Scientist: The target is the ENTH domain of human phosphatidylinositol-binding clathrin assembly protein: QHSVTGSAVSKTVCKATTHEIMGPKKKHLDYLIQCTNEMNVNIPQLADSLFERTTNSSWVVVFKSLITTHHLMVYGNERFIQYLASRNTLFNLSNFLDKSGLQGYDMSTFIRRYSRYLNEKAVSYRQVAFDF

The starting antibody Fv, numbered sequentially along its heavy (H:) and light (L:) chains, is: VH: QITLKESGPTLVKPTQTLTLTCTVSGFSLTSYYVNWIRQPPGKALEWLGVIDGGGRTNYNAAFMSRLTITKDNSKNQVVLTMNNMDPVDTATYYCARLVMQPPSIYLDYWGQGTLVTVSS VL: DIQMTQSPSSLSASVGDRVTITCKASQDYYQFLAWYQQKPGKAPKLLIYDISKRYTGVPDRFSGSGYGTDFTFTISSLQPEDIATYFCQQLTPLLQTFGQGTKLEIK

Co-folded model of the target and the binder:
């Protein structure tokens, strides 16, 4: 019932996208989902925090940021996917490569494909919404 | 037409090394991961490890001291080597294909399995 | 790292019954979760992936759901051919663990 600060949102994005080789903790995902439902939360700023995490050189951080973004597209308030769909470009990861991480080469391939999937999902959402 | 088939000895003595070969058809080992999974009689499945498209491996910590997975992409073969076999290692051994296609990760095709009995 | 505890270990039900099997994860991380059917003497077959998506050719009486650490597999109307053991599986990019299985029998 009280406002959620931009620093609390950004901190939670970082906690969901750590270097720990596991998926994001569900408590952080649930908090971010709730944030998308708060009228006072800056959706563009949340999205930018997630995009900033994808500039990390570690495949683990980038992978977890893509998972978090995808999870919010599916389970978050529709305002979130509407914002993502309004952008010209969502992710620019077509050349992502982490040579140094455990399984970095193959996970870099997964990341490049996953970013393309998310870009296409946002485009597909816009096209369906336009056609109604 | 996607198949995996396990082959190798069905009887191994304690302390010996087990070598099993998974021969695949209908897909490239450079594009898909192959897992080894075993099932002791009447018990749960146990994941042993995986080899990725580039030949890198990840093993279950419980087995990593005794376990090596290798492959030969040109022969369509993935090889499991397990040292110092013990009667508790008696199990049906499966190889299985892991699909890593975002947003999804799952095992879609399994071999028929081969029972390996460890006894004197 | 993540253990999957499956319940019940066995159950009996009649044709037409709704059957529910659960898996509980030991830690609350995002997971790629799957369900498999294994008939005696045969390899497992994939039924459900990504918690709730049916694999190609799987009848719609099979479904999955889940939240947090609790995941549910449901057969909406049990058929005679559904006699099998059912396993859940969690996957992370580097680790995989299976539930201990549920043996389903028909009365």
């Amino acid at each position: 019932q009280h406002s959620v600060t931009g620093s609390a949102v950004s901190k939670t994005v970082c906690k969901a996208t750590t270097h720990e080789i596991m998926g994001p903790k569900k408590k952080h995902l649930d908090y971010l989902i709730q944030c998308t439902n708060e009228m006072n939360v800056n959706i563009p700023q949340l999205a930018d925090s997630l995009f900033e995490r994808t500039t990390n050189s570690s495949w683990v951080v980038v992978f977890k940021s893509l998972i978090t973004t995808h999870h919010l597209m599916v389970y978050g308030n529709e305002r979130f996917i509407q914002y993502l769909a309004s952008r010209n470009t969502l992710f620019n990861l077509s050349n992502f490569l982490d040579k140094s991480g455990l399984q970095g080469y193959d996970m870099s391939t997964f990341i490049r494909r996953y970013s393309r999937y998310l870009n296409e999902k946002a485009v597909s959402y816009r096209q369906v919404a336009f056609d109604f | 037409q996607i198949t995996l088939k396990e082959s190798g000895p069905t009887l191994v003595k304690p302390t010996q090394t087990l070598t099993l070969t998974c021969t695949v058809s209908g897909f490239s080992l450079t594009s898909y991961y192959v897992n080894w999974i075993r099932q002791p009689p009447g018990k749960a499945l146990e994941w042993l490890g995986v080899i990725d498209g580039g030949g890198r491996t990840n093993y279950n910590a419980a087995f990593m001291s005794r376990l090596t997975i290798t492959k030969d992409n040109s022969k369509n073969q993935v090889v499991l080597t397990m040292n110092n076999m013990d009667p508790v290692d008696t199990a049906t051994y499966y190889c299985a294909r892991l699909v890593m296609q975002p947003p999804s990760i799952y095992l879609d095709y399994w071999g028929q399995g081969t029972l390996v009995t460890v006894s004197s | 790292d993540i253990q999957m505890t499956q319940s019940p270990s066995s159950l009996s039900a009649s044709v037409g019954d709704r059957v529910t099997i659960t898996c509980k994860a030991s830690q609350d991380y995002y997971q790629f979760l799957a369900w498999y059917q294994q008939k005696p003497g045969k390899a497992p077959k994939l039924l459900i992936y990504d918690i709730s998506k049916r694999y190609t050719g799987v009848p719609d009486r099979f479904s999955g759901s889940g939240y947090g650490t609790d995941f549910t597999f449901t057969i909406s109307s049990l058929q005679p051919e559904d006699i099998a053991t059912y396993f859940c599986q969690q996957l992370t990019p580097l680790l995989q663990t299976f539930g201990q299985g549920t043996k389903l029998e028909i009365k």

Colleague: Every structure and binding effect here is computed, not measured.

Scientist: Is the H:Q101E variant's binding stronger or weaker?

Colleague: Stronger, by prediction, so it becomes the current lead. Glutamine only grazes the target's Phe110; glutamate also reaches its Arg113, probably helping through opposite charge. Hydrogen bonds appear from H:Tyr33 to target Asp106 and from the H:Met100 backbone to Arg113.

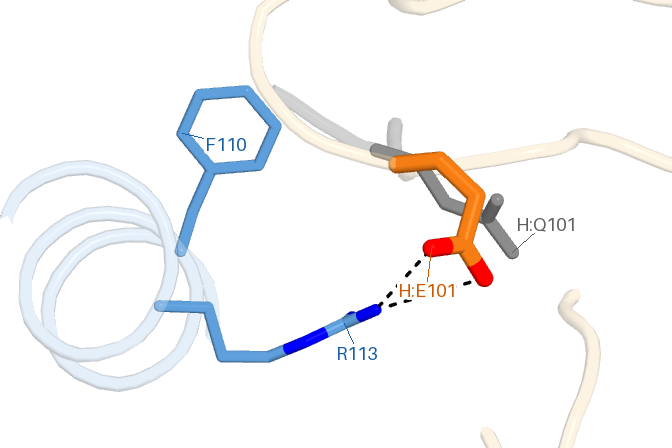
H:Q101E beside Phe110 and Arg113, with the old side chain gray, the new orange and target residues blue. These views use one predicted model apiece and draw its polar contacts as dashes; the text goes by what most predictions agree on, which may be fewer bonds.

Scientist: Do H:G54R and H:R56G hurt binding?

Colleague: No, predicted binding is essentially unchanged, so the current lead stays. The new arginine takes over the old one's contact with target Tyr105, apparently compensating.

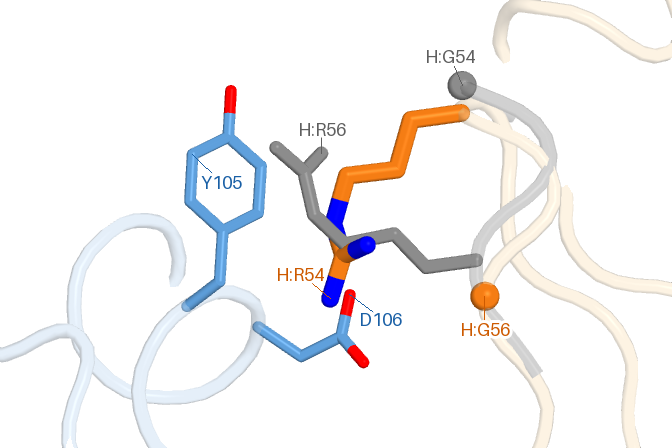
H:G54R and H:R56G with target Tyr105 and Asp106.

Scientist: Tell me if H:P102G with L:L94I compromises binding.

Colleague: Yes, modelled binding weakens. Proline rests against target Phe110, Arg113 and Tyr114, which flexible glycine only skims. L:Ile94 trades target Asp106 for Met107, and the binder shifts. Either change could be responsible.

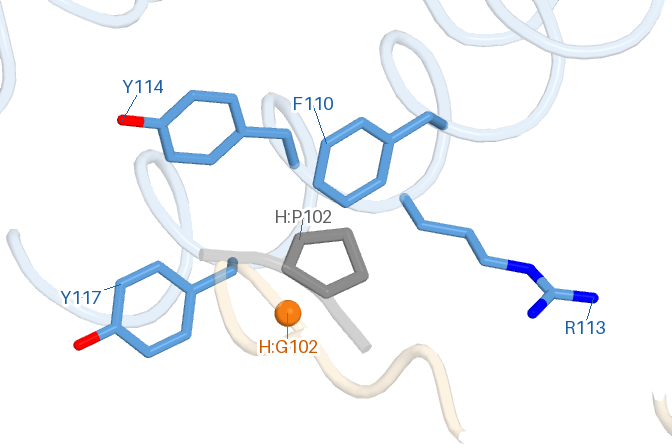
H:P102G with target Phe110, Arg113, Tyr114 and Tyr117.

Scientist: Briefly, what is the expected effect of H:P102L with L:Y30L?

Colleague: Greatly diminished binding is expected. The replaced rings sit against the target's helices, H:Pro102 around Phe110 and L:Tyr30 at Ile67. The variant cannot be placed reliably, so its contacts are unknown.

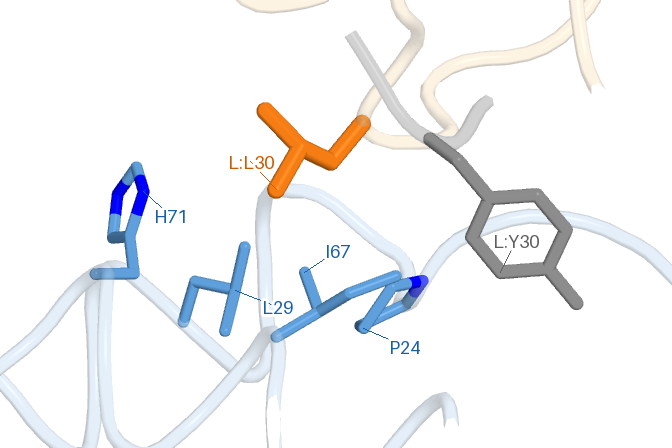
L:Y30L with target Pro24, Leu29, Ile67 and His71, the old binder overlaid on the new pose.

Scientist: Stronger or weaker with H:D52Y and H:N58W?

Colleague: Neither; the prediction is about equal. Tyrosine removes a negative charge beside target Asp106, and the two rings add packing on target Leu102, Gln103 and Met107. Losses elsewhere, including the H:Met100 hydrogen bond, may offset that.

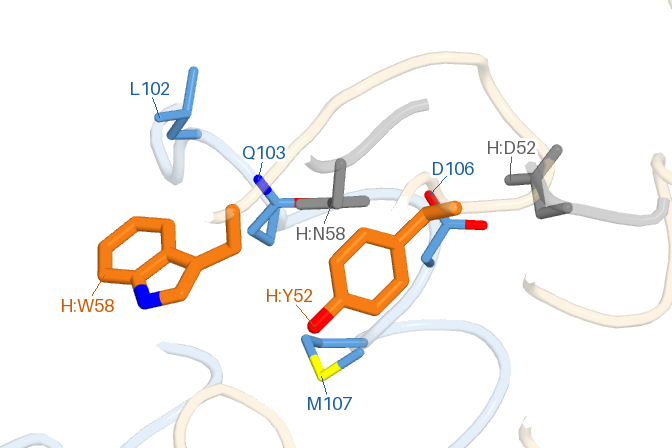
H:D52Y and H:N58W with target Leu102, Gln103, Asp106 and Met107.

Scientist: Does H:Y33G with H:D52L hurt?

Colleague: No, computed binding holds. H:Tyr33's packing and hydrogen bond to target Asp106 vanish, but leucine removes the like charge and the H:Gly54 backbone bonds to Asp106. These effects may cancel.

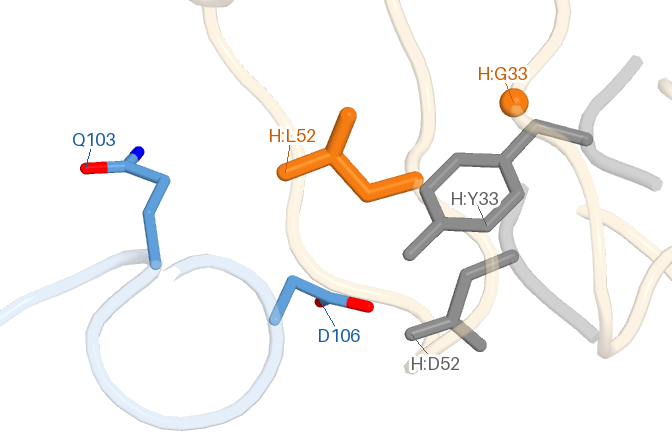
H:D52L and H:Y33G with target Gln103 and Asp106.

Scientist: Tell me if L:Y29L compromises binding.

Colleague: No, it is predicted to remain intact. In the current lead this tyrosine only brushes target Met22 and Gly23, and leucine lies just as loosely by Gly23 and Pro24.

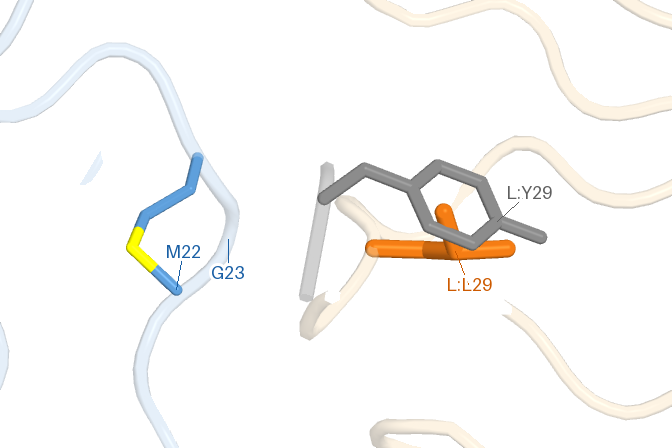
L:Y29L with target Met22 and Gly23.

Scientist: What should I expect from H:S104W with L:Y29A?

Colleague: Essentially no effect is expected. Tryptophan, like serine, hardly meets target Phe110, and alanine still grazes target Gly23. Size seems to matter little at such marginal contacts.

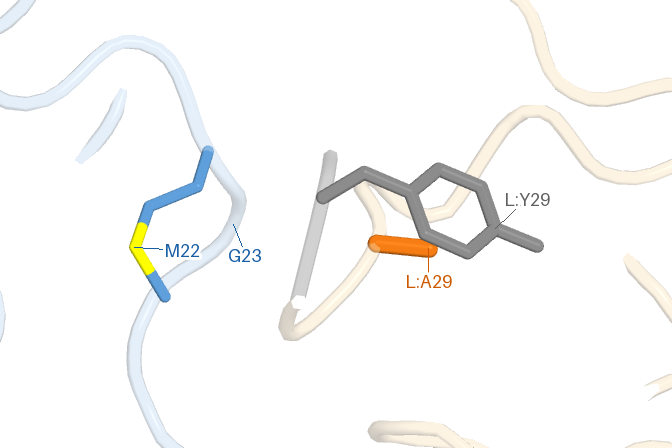
L:Y29A with target Met22 and Gly23.

Scientist: Pick the word for H:E101W with L:L94N: stronger or weaker?

Colleague: Weaker, by a wide predicted margin. Tryptophan lies against target Arg113 but lacks the complementary charge, while asparagine gives up leucine's packing on target Gln103 and Asp106. The binder moves, and H:Tyr33 leaves Asp106.

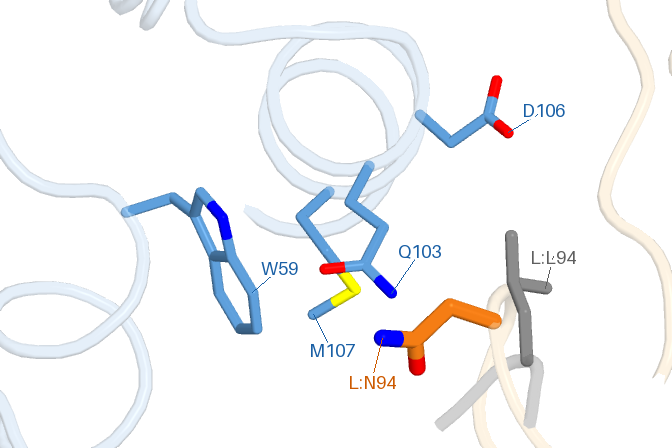
L:L94N with target Trp59, Gln103, Asp106 and Met107.

Scientist: Do L:T92H and L:L94H hurt binding?

Colleague: Yes, in the prediction. L:His92 engages the target's Ile21 to Gly23 loop, which threonine misses, and L:His94 hydrogen-bonds to target Gln103 but leaves Asp106. H:Tyr33 and H:Met100 lose their hydrogen bonds, perhaps outweighing the gains.

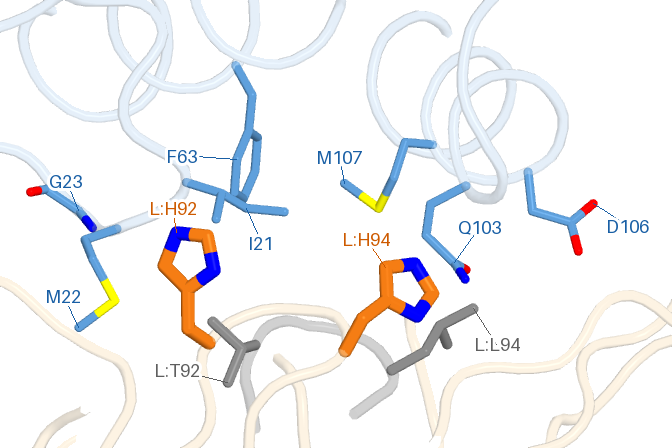
L:T92H and L:L94H with target residues including Ile21, Met22, Gly23 and Gln103.

Scientist: Tell me whether H:R56G alone compromises binding.

Colleague: No, modelled binding is intact. Arginine's contact with target Tyr105 goes, as does the H:Tyr33 hydrogen bond, but the loop's backbone bonds to target Gln103 and Asp106, plausibly making up the difference.

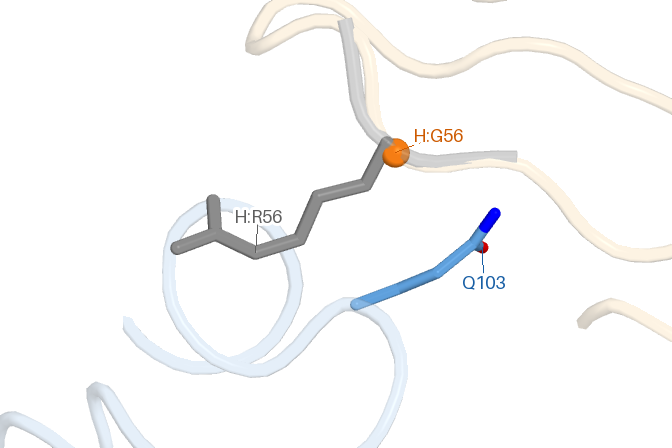
H:R56G with target Gln103, the old binder overlaid on the new pose.

Scientist: In short, what is expected of L:Y30P with L:L94Q?

Colleague: A large predicted loss. Tyrosine packs against target Ile67, whereas proline holds no lasting contact. Glutamine keeps target Gln103 but exchanges Asp106 for Ile21 and Trp59, and the binder repositions, separating H:Tyr33 from Asp106.

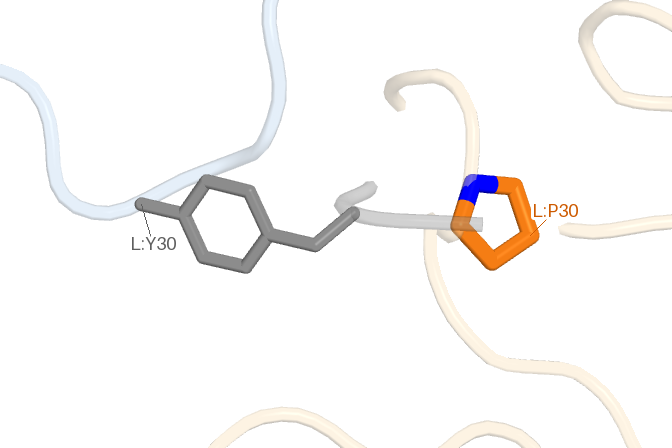
L:Y30P, the old binder overlaid on the new pose, with no target residue near enough to draw.

Scientist: Is binding stronger or weaker with L:Y30N and L:P93I?

Colleague: Far weaker, as modelled. Small, polar asparagine loses target Ile67, and isoleucine keeps proline's contact with target Met107 but not Phe63. The binder shifts, possibly for want of these hydrophobic supports.

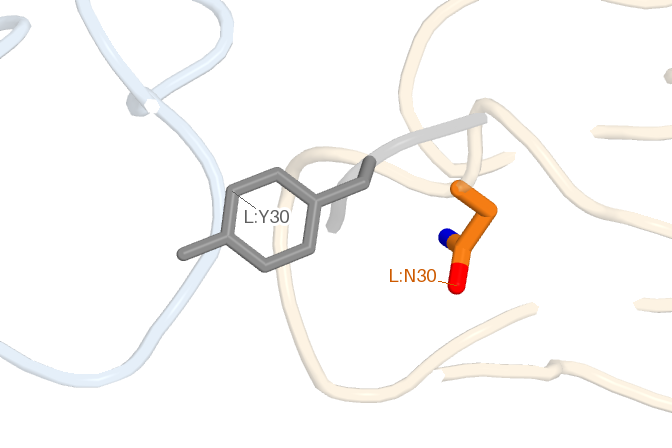
L:Y30N, the old binder overlaid on the new pose, with no target residue within drawing range.

Scientist: Does H:E101H hurt?

Colleague: Yes, predicted binding falls. Histidine loses glutamate's light touch on target Phe110 and Arg113, and the H:Tyr33 and H:Met100 hydrogen bonds go. With glutamine also inferior, negative charge looks useful here.

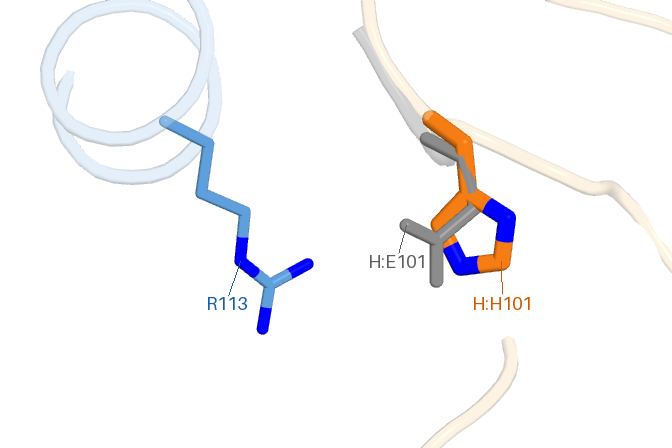
H:E101H with target Arg113.

Scientist: Tell me if H:D52K with L:Y29F compromises binding.

Colleague: Yes, severely, the prediction says. Lysine turns the like-charge contact with target Asp106 into a salt bridge, yet H:Tyr33 loses Asp106 and H:Pro103 loses target Tyr114. Phenylalanine stays peripheral, and other replacements there are tolerated, so I suspect the lysine, though it is not isolated.

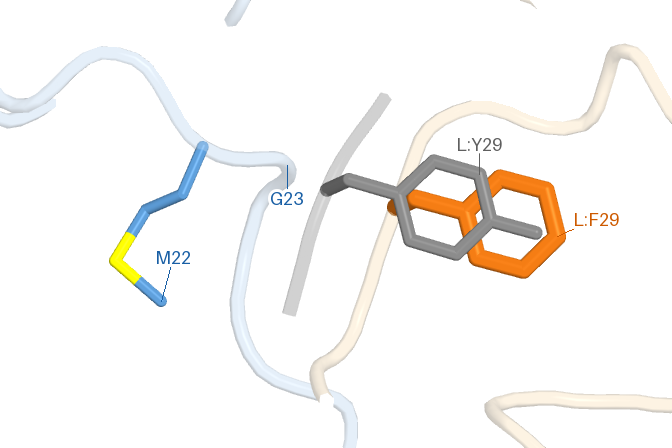
L:Y29F with target Met22 and Gly23.

Scientist: What is the expected effect of H:N58I with H:I105F?

Colleague: Slightly enhanced binding is expected, and both join the current lead. Isoleucine settles against target Leu102 and Gln103, which asparagine only skims. Phenylalanine extends the old contact with target Phe110 to Phe63 and Met107. Fuller hydrophobic packing probably helps, but the credit cannot be divided.

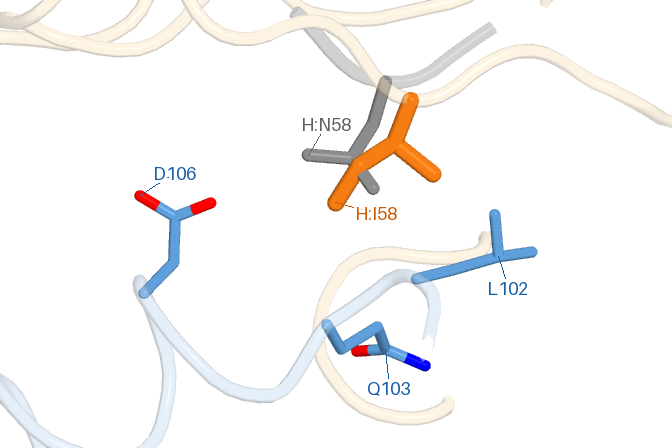
H:N58I with target Leu102, Gln103 and Asp106.

Scientist: Stronger or weaker for H:R56G with L:L95F?

Colleague: Much weaker, by prediction. Glycine drops target Tyr105, and L:Phe95 grazes target Ile21 and Met22 instead of Gln103. H:Pro102, H:Phe105 and L:Tyr30 all lose some packing. H:R56G alone is neutral in the earlier lead, which tentatively implicates L:L95F.

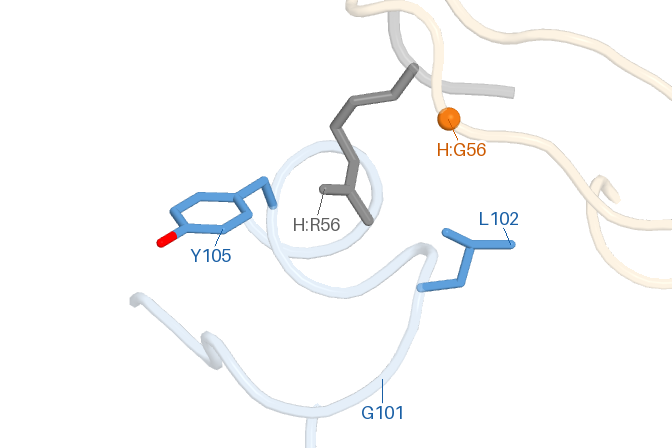
H:R56G with target Gly101, Leu102 and Tyr105.

Scientist: Do H:D52L and L:F32Y hurt binding?

Colleague: No, they are predicted to help slightly, and the current lead takes both. Leucine keeps the contact with target Asp106, presumably without aspartate's repulsion, and the H:Gly53 backbone bonds there. L:Tyr32 retains target Phe63 but loses Ile67. Neither change is isolated.

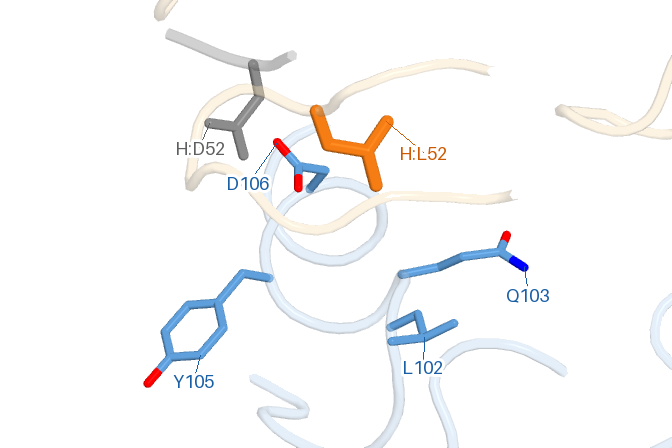
H:D52L with target Leu102, Gln103, Tyr105 and Asp106.

Scientist: Tell me if H:R56W with H:P103M compromises binding.

Colleague: Yes, computed binding drops. Tryptophan spreads beyond arginine's contact with target Leu102 to Trp59, Gln103 and Met107. However, methionine loses proline's hold on target Tyr114, and H:Tyr33 leaves Asp106, which may cost more.

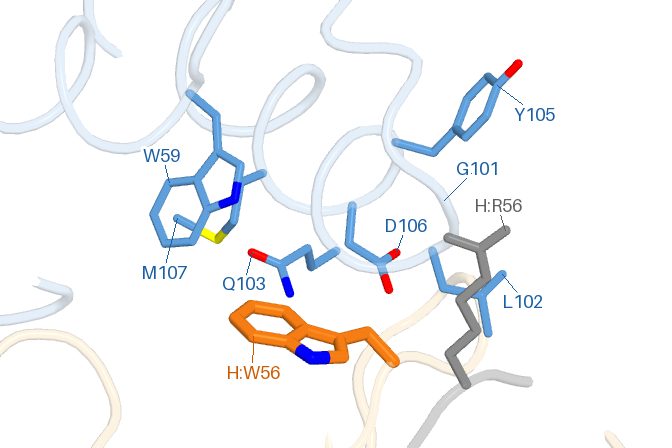
H:R56W with target residues including Trp59, Leu102, Gln103, Asp106 and Met107.

Scientist: Which design is best overall?

Colleague: The one carrying H:Q101E, H:N58I, H:I105F, H:D52L and L:F32Y. It is predicted to bind far better than the start, with a confidently modelled interface: VH: QITLKESGPTLVKPTQTLTLTCTVSGFSLTSYYVNWIRQPPGKALEWLGVILGGGRTIYNAAFMSRLTITKDNSKNQVVLTMNNMDPVDTATYYCARLVMEPPSFYLDYWGQGTLVTVSS VL: DIQMTQSPSSLSASVGDRVTITCKASQDYYQYLAWYQQKPGKAPKLLIYDISKRYTGVPDRFSGSGYGTDFTFTISSLQPEDIATYFCQQLTPLLQTFGQGTKLEIK

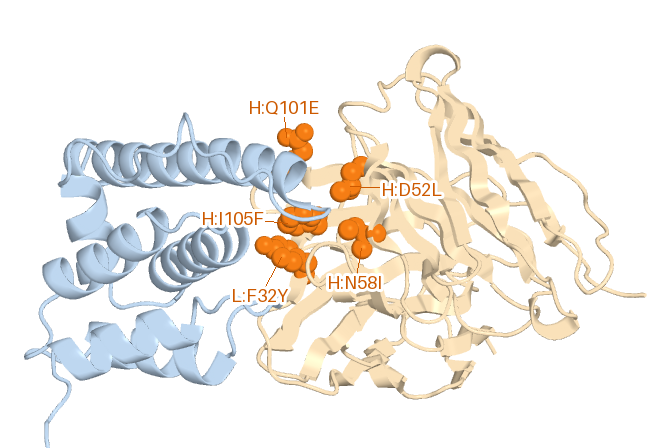
The final complex, target pale blue and binder pale orange, with changed side chains as orange spheres.

Scientist: What does this target want from a binder?

Colleague: The predictions favor rings against its helices: H:Pro102 and H:Pro103 around target Tyr114, H:Phe105 and L:Pro93 on Phe63, and L:Tyr30 on Ile67. They favor an acid at H:101, which ends up salt-bridged to target Arg113, and aliphatic H:Ile58 and L:Leu94 by Gln103. Target Asp106 seems best served by neutral partners, with H:Tyr33 donating a hydrogen bond and H:Leu52 alongside.

They tolerate variation at L:29 and H:104, but disfavor replacing those prolines, L:Tyr30 or L:Leu94, or introducing H:Lys52 or L:Phe95, although that evidence comes from paired changes. Extra contacts, even a salt bridge, often bring no predicted gain when established ones are lost.